# Fitting a minibinder to a cyclic nucleotide-binding protein

The target is a cyclic nucleotide-binding protein from Cytophagales, and the sequence used may be just one domain of it. The binding site combines a helical surface rich in aromatic side chains with neighbouring strands and loops. The binder has 72 residues arranged in four helices.

Target sequence: MFNIFKKTYNHEERTLFDFMRRGILFSKLTDDELSKFTPHLHLRHYTKGEVIFFRDDPSQALYLISRGIVTLNIDIEDKFEDLVHLKATDTFGDNAILEGTNRPYNAVCFSDHADVYVIPQAVIHNIFEENNKIKAKMMTSMAEIYDRFTGHLFRAYKESFGFFDLGRAFMPF

Starting binder: SDVDEELFERVYDRLLAFNNGDIEKVRKDLLRLIVLGPGRAFRAIRQDNGDDDDTDDLISDLEEIFRAAAAQ

Predicted complex (target, then binder):
Amino acid sequence: MFNIFKKTYNHEERTLFDFMRRGILFSKLTDDELSKFTPHLHLRHYTKGEVIFFRDDPSQALYLISRGIVTLNIDIEDKFEDLVHLKATDTFGDNAILEGTNRPYNAVCFSDHADVYVIPQAVIHNIFEENNKIKAKMMTSMAEIYDRFTGHLFRAYKESFGFFDLGRAFMPF
Amino acid sequence: SDVDEELFERVYDRLLAFNNGDIEKVRKDLLRLIVLGPGRAFRAIRQDNGDDDDTDDLISDLEEIFRAAAAQ
């Protein structure tokens, strides 16, 4: 290891890395690995009630909340079911790290204001092609979020409750 | 399959006990598990019920059920 080639980061950069690592998708990444993402964090501002994306939209970006509250909900039989409220450090739209996926839920700004970092899918996939270790770490984190058992639960749930088919939005892996 | 039904029954029964027989709450918690995945579902359940021993016990029990199913 050559000390003269070791990257150093200022306080602001390290603060951002620590913030990102509190989200599960980025939790396994080093400072050097996170530095590949930070130039591509595009801050977007949302206001209360603004829809960030709809269920079944193509998954084209990963989101990381900087400030505010975002609700994930799902429309079932003409009713909206609020599933969770997310806050700073939470990610959503996580399946954008996979190819050919659709949004499994709606994302809506719940607070008066929200600031959200947006990372385009193309950026993520370029980083993955150049950095196999980053890809492996983030795919491991994704597997921890979306266990294969959810497919089993979905099939059993549909049989028990007469539920409409979520299979398209909930990934046909 | 029989594995799918056994998993569902164990998860359903545990959620039913946690929610004191409230089927609508069980339905919502199941949707959370299916749509969000376990980690985010557990966060949502804590948001509704608070951080107490009953909620911790539920999450621990569900994690054990999921771990056993993954070993199949």

All structures and binding outcomes here come from computation, not measurement. Each step makes substitutions in the template, the best design so far, and is compared with it.

## 1. Position 30

Problem: What does Leu30 to Phe do in the binder's second helix?

Solution: Predicted binding is essentially unchanged. Leu30 rests against the target's Tyr157 and Phe161, and the larger ring keeps both while also reaching target Leu153. There seems to be room for either hydrophobic side chain, with no clear reward for extra bulk. The template keeps leucine.

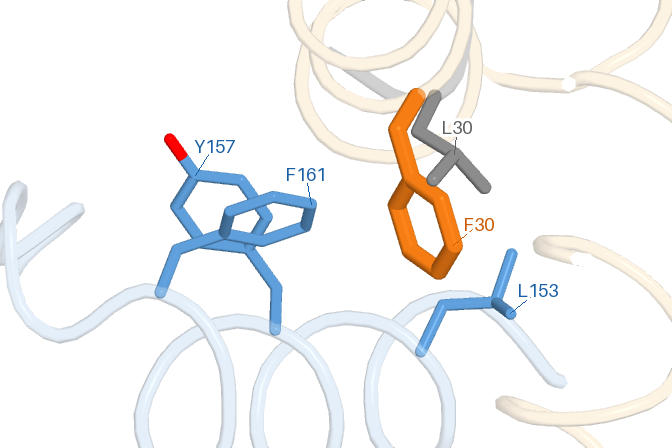
Leu30 to Phe near target Leu153, Tyr157 and Phe161, with the old side chain gray, the new one orange and target residues blue. Here and below, any dashes link polar atoms that lie close in one sampled model; a bond that most other predictions lack is treated as absent in the text.

## 2. Position 34

Problem: How does the binder respond to Ile34 to Leu, also in helix 2?

Solution: The swap leaves predicted binding about the same. Ile34 nestles among target Leu153, Phe154, Tyr157 and Phe170. Leucine, equal in size but branched differently, holds all except Tyr157, which binder Leu31 also loses. The patch apparently accepts either shape, and isoleucine stays.

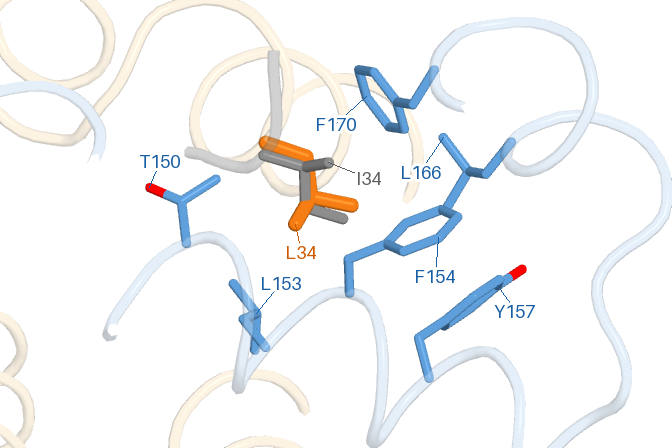
Ile34 to Leu beside target Leu153, Phe154, Tyr157 and Phe170.

## 3. Positions 8 and 47

Problem: What happens with Phe8 to Tyr in helix 1 and Gln47 to Glu in helix 3?

Solution: Predicted binding is effectively unchanged. Phe8 lies against target Ala156, Tyr157, Ser160 and Phe161, whereas tyrosine only grazes Phe163 and Phe170. Glutamate loses Gln47's hydrogen bond to the backbone of target His85. The contacts do not explain why these losses cost so little. Neither substitution is kept.

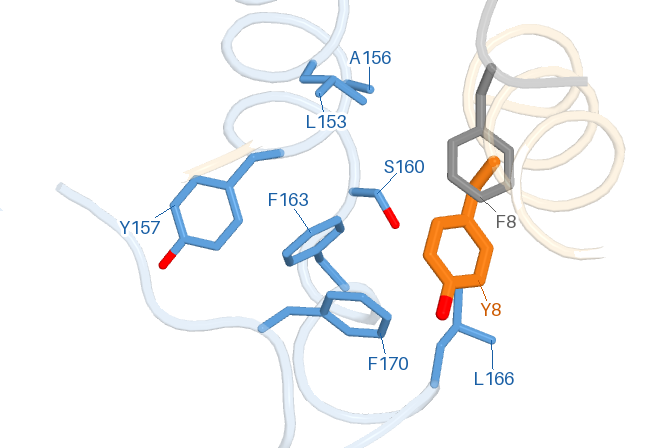
Phe8 to Tyr, with target Ala156, Tyr157, Ser160, Phe163 and Phe170.

## 4. Position 4

Problem: What is the effect of Asp4 to Leu, near the start of helix 1?

Solution: There is no real change in predicted binding. Asp4 hydrogen-bonds to target His152 and forms a salt bridge with Arg155. Leucine gives up both bonds but leans on His152 and Ala156, and binder Glu5 no longer sits near the like-charged target Glu159. Gains and losses may cancel, and Asp4 remains.

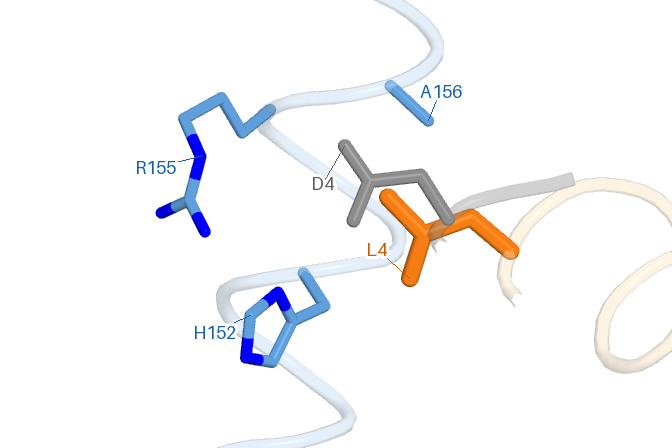
Asp4 to Leu next to target His152, Arg155 and Ala156.

## 5. Position 32

Problem: How does Arg32 to His, in helix 2, affect the design?

Solution: It is predicted to impair binding. Arg32 lies along target Leu83 and hydrogen-bonds to its backbone. Histidine is shorter and may be unable to do both, though the variant cannot be placed reliably enough to tell. Arginine stays.

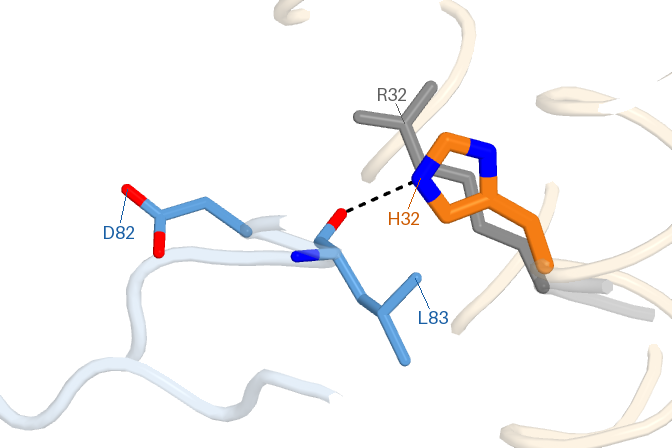
Arg32 to His beside target Asp82 and Leu83.

## 6. Positions 34 and 44

Problem: What comes of pairing Ile34 to Val with Ala44 to Asp, in helix 3?

Solution: Predicted binding is sharply reduced, and the modelled arrangement is uncertain. Valine would offer the target's aromatic patch less surface than Ile34 does. Aspartate would put a charge where Ala44 meets the hydrophobic target Val84. Either could be responsible, and both are dropped.

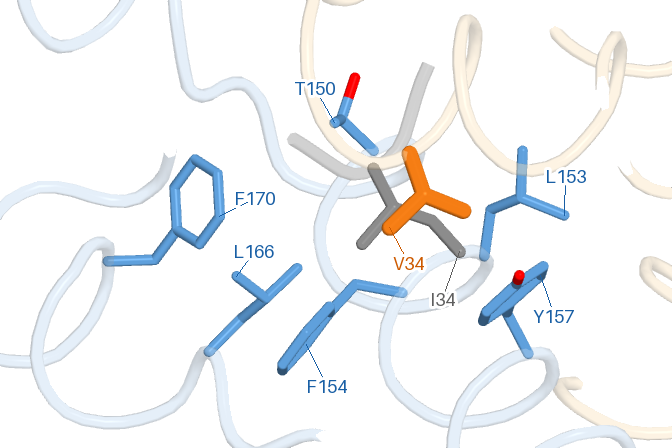
Ile34 to Val among target Leu153, Phe154, Tyr157 and Phe170.

## 7. Position 34

Problem: What does the binder make of Ile34 to Lys?

Solution: Predicted binding holds roughly steady. Of isoleucine's four target partners, lysine retains only Phe154, perhaps through its long hydrocarbon stem. Binder Leu30 picks up target Phe154 and binder Leu31 picks up Ile74, which may compensate, although other contacts disappear. The template retains Ile34.

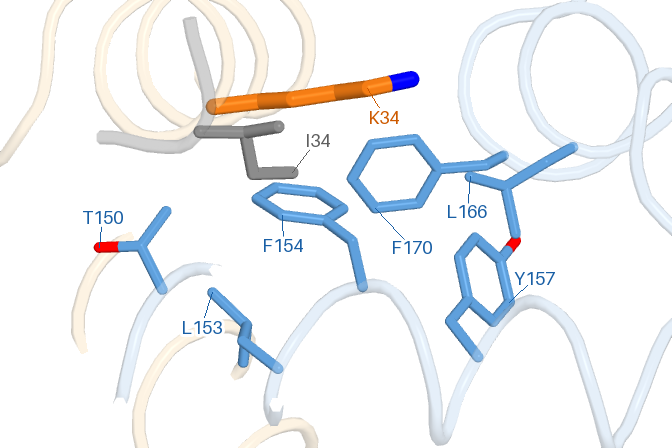
Ile34 to Lys, with target Leu153, Phe154, Tyr157 and Phe170.

## 8. Positions 32 and 66

Problem: What follows from Arg32 to Met together with Phe66 to Met, in helix 4?

Solution: The pair is predicted to impair binding, and yields no trustworthy model of the complex. Methionine cannot donate Arg32's hydrogen bond to target Leu83, and it removes the ring that Phe66 sets against target Phe149. The two effects cannot be separated, and neither substitution goes forward.

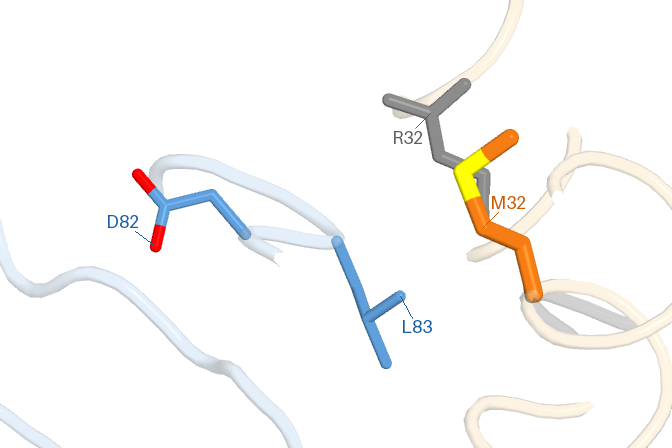
Arg32 to Met near target Asp82 and Leu83.

## 9. Positions 32 and 47

Problem: How do Arg32 to His and Gln47 to Glu behave together?

Solution: Predicted binding is greatly reduced, more than with the histidine alone. The original residues hydrogen-bond to one target strand, at the backbones of Leu83 and His85. Disturbing both may leave that strand poorly held, but without a dependable structure this is conjecture. The template stands.

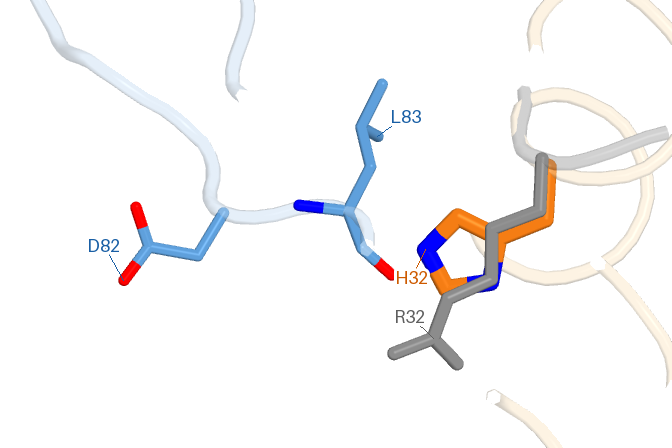
Arg32 to His, shown with target Asp82 and Leu83.

## 10. Positions 39 and 43

Problem: What do Gly39 to Pro and Arg43 to Gln, both in helix 3, bring?

Solution: Predicted binding is improved. Gly39 has no consistent partner, while proline's ring meets target Ile24, Glu144 and Ile145. Arg43 forms a salt bridge with target Asp90 but sits near the positive Lys87. Neutral glutamine avoids that repulsion, hydrogen-bonds to Asp90 and touches target Val84. Either substitution could account for the gain, and both enter the template.

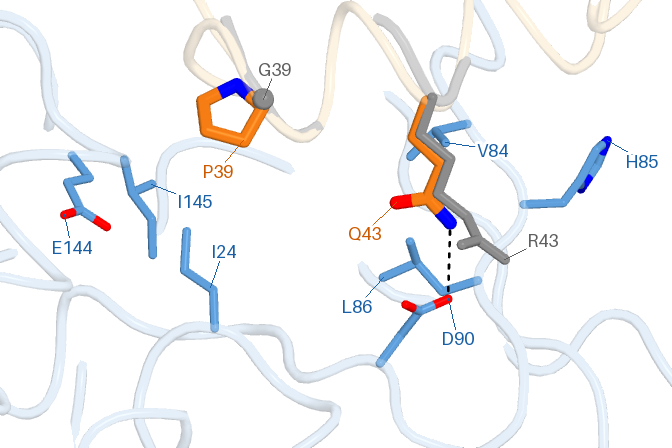
Gly39 to Pro and Arg43 to Gln, with target Ile24, Val84, Asp90, Glu144 and Ile145.

## 11. Position 36

Problem: What does Leu36 to Phe do at the end of helix 2?

Solution: This substitution is predicted to impair binding. Both side chains touch target Leu72, Leu83, Val84 and Tyr105, so the ring finds no new partner. Its bulk may displace the binder's neighbouring residues: Arg40 gains contacts, while Val35, Pro38 and Pro39 lose target Ile74, Asp147 and Glu144, respectively. Leucine stays.

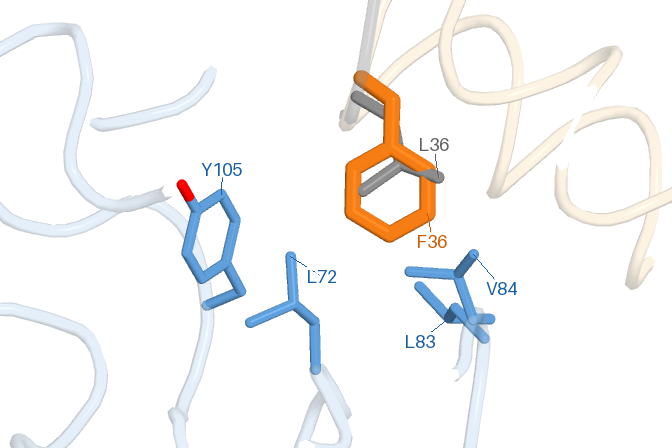
Leu36 to Phe among target Leu72, Leu83, Val84 and Tyr105.

## 12. Position 27

Problem: How does the design fare with Arg27 to Leu, in helix 2?

Solution: Predicted binding is reduced. Leucine lies against target Tyr157 and Phe161 just as arginine does, so the local contacts give no clear explanation. A positive charge may suit these aromatic rings better, and binder Val35, Pro38 and Pro39 lose the same partners as in step 11. Arg27 is retained.

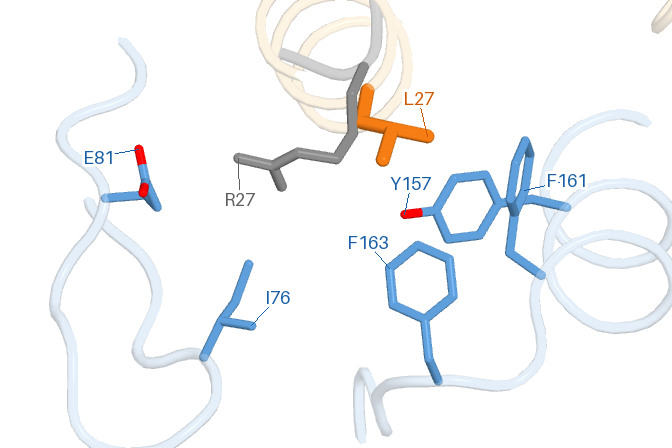
Arg27 to Leu near target Glu81, Tyr157 and Phe161.

## 13. Positions 27 and 36

Problem: What results from combining Arg27 to Pro with Leu36 to Phe?

Solution: Together they are predicted to impair binding. Proline loses Arg27's hold on target Tyr157 and Phe161, and it tends to distort helices. Phe36 keeps leucine's four partners. Since it reduces predicted binding by itself, proline's share is unclear. Both are set aside.

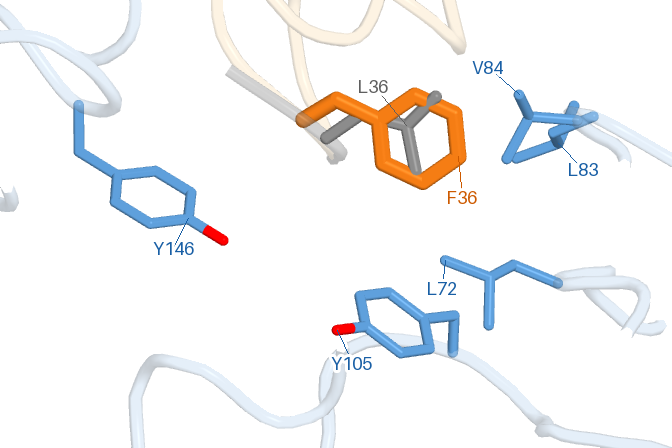
Leu36 to Phe, with target Leu72, Leu83, Val84, Tyr105 and Tyr146.

## 14. Position 44

Problem: What is the effect of Ala44 to Gly, in helix 3?

Solution: Predicted binding is greatly improved. Alanine's methyl group presses on target Val84, whereas glycine merely brushes Leu83 and Val84. Binder Val35 gains target Pro104, and binder Pro39 loses Glu144. Removing the methyl may let the helix settle more comfortably against the strand, though the contacts hardly explain so large a gain. Gly44 joins the template.

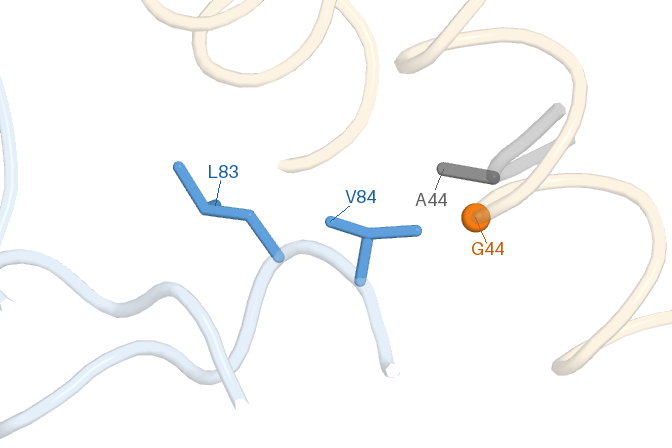
Ala44 to Gly facing target Leu83 and Val84.

## 15. Position 38

Problem: What happens with Pro38 to Arg, at the start of helix 3?

Solution: The substitution is predicted to improve binding. Pro38 only skims target Ile145. Arginine forms a backbone-to-backbone hydrogen bond with that residue and a salt bridge with target Asp147. Unlike proline, it has both a backbone NH and a positive charge, which plausibly explains the gain. Arg38 is carried forward.

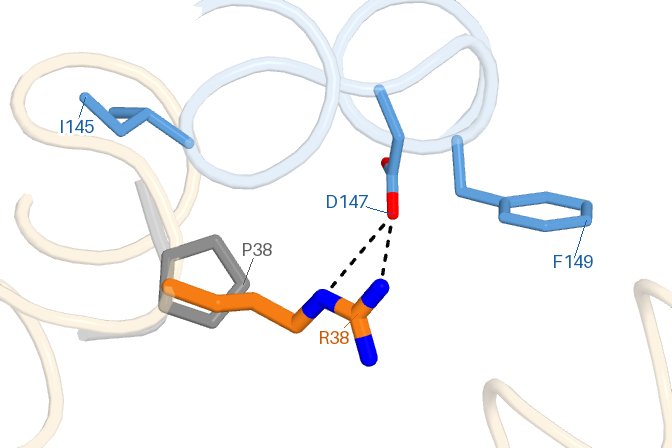
Pro38 to Arg beside target Ile145, Asp147 and Phe149.

## What this target wants

The best design carries Pro38 to Arg, Gly39 to Pro, Arg43 to Gln and Ala44 to Gly, all in helix 3. Its predicted binding is greatly improved over the start, and its interface is modelled with confidence.

Final binder: SDVDEELFERVYDRLLAFNNGDIEKVRKDLLRLIVLGRPRAFQGIRQDNGDDDDTDDLISDLEEIFRAAAAQ

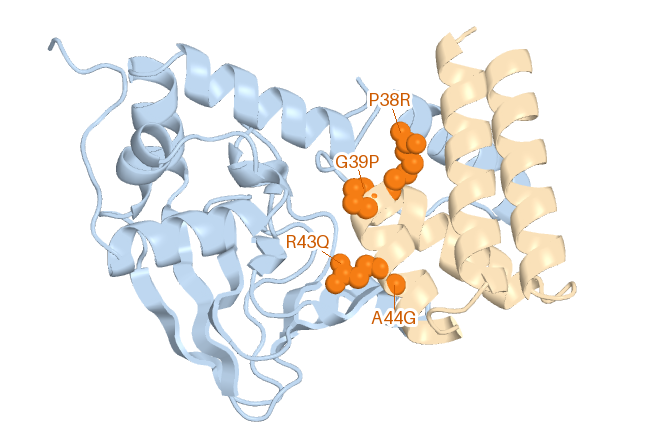
The final complex, with the target pale blue, the binder pale orange and side chains that differ from the start as orange spheres.

The predictions favor a hydrophobic centre on binder helix 2. Leu30, Leu31 and Ile34 cover the target's aromatic surface around Tyr157, while Val35 and Leu36 sit against target Leu83 and Tyr105. Binder Leu7 and Phe66 add packing on target Phe149 and Leu153. Positions 4, 30 and 34 tolerate some variety, but arginine is preferred at 27 and at 32, where it holds the target's Leu83 backbone.

On helix 3, they favor Arg38 opposite target Asp147, Pro39 paired with neutral Gln43, and no side chain at 44. Binder Arg40 and Gln47, retained from the start, bond to target Asp94 and His85. The predictions argue against an aromatic ring at 36, leucine at 27 and histidine at 32, especially alongside Glu47. Aspartate at 44 and proline at 27 are also suspect, although each is tried only with a second substitution.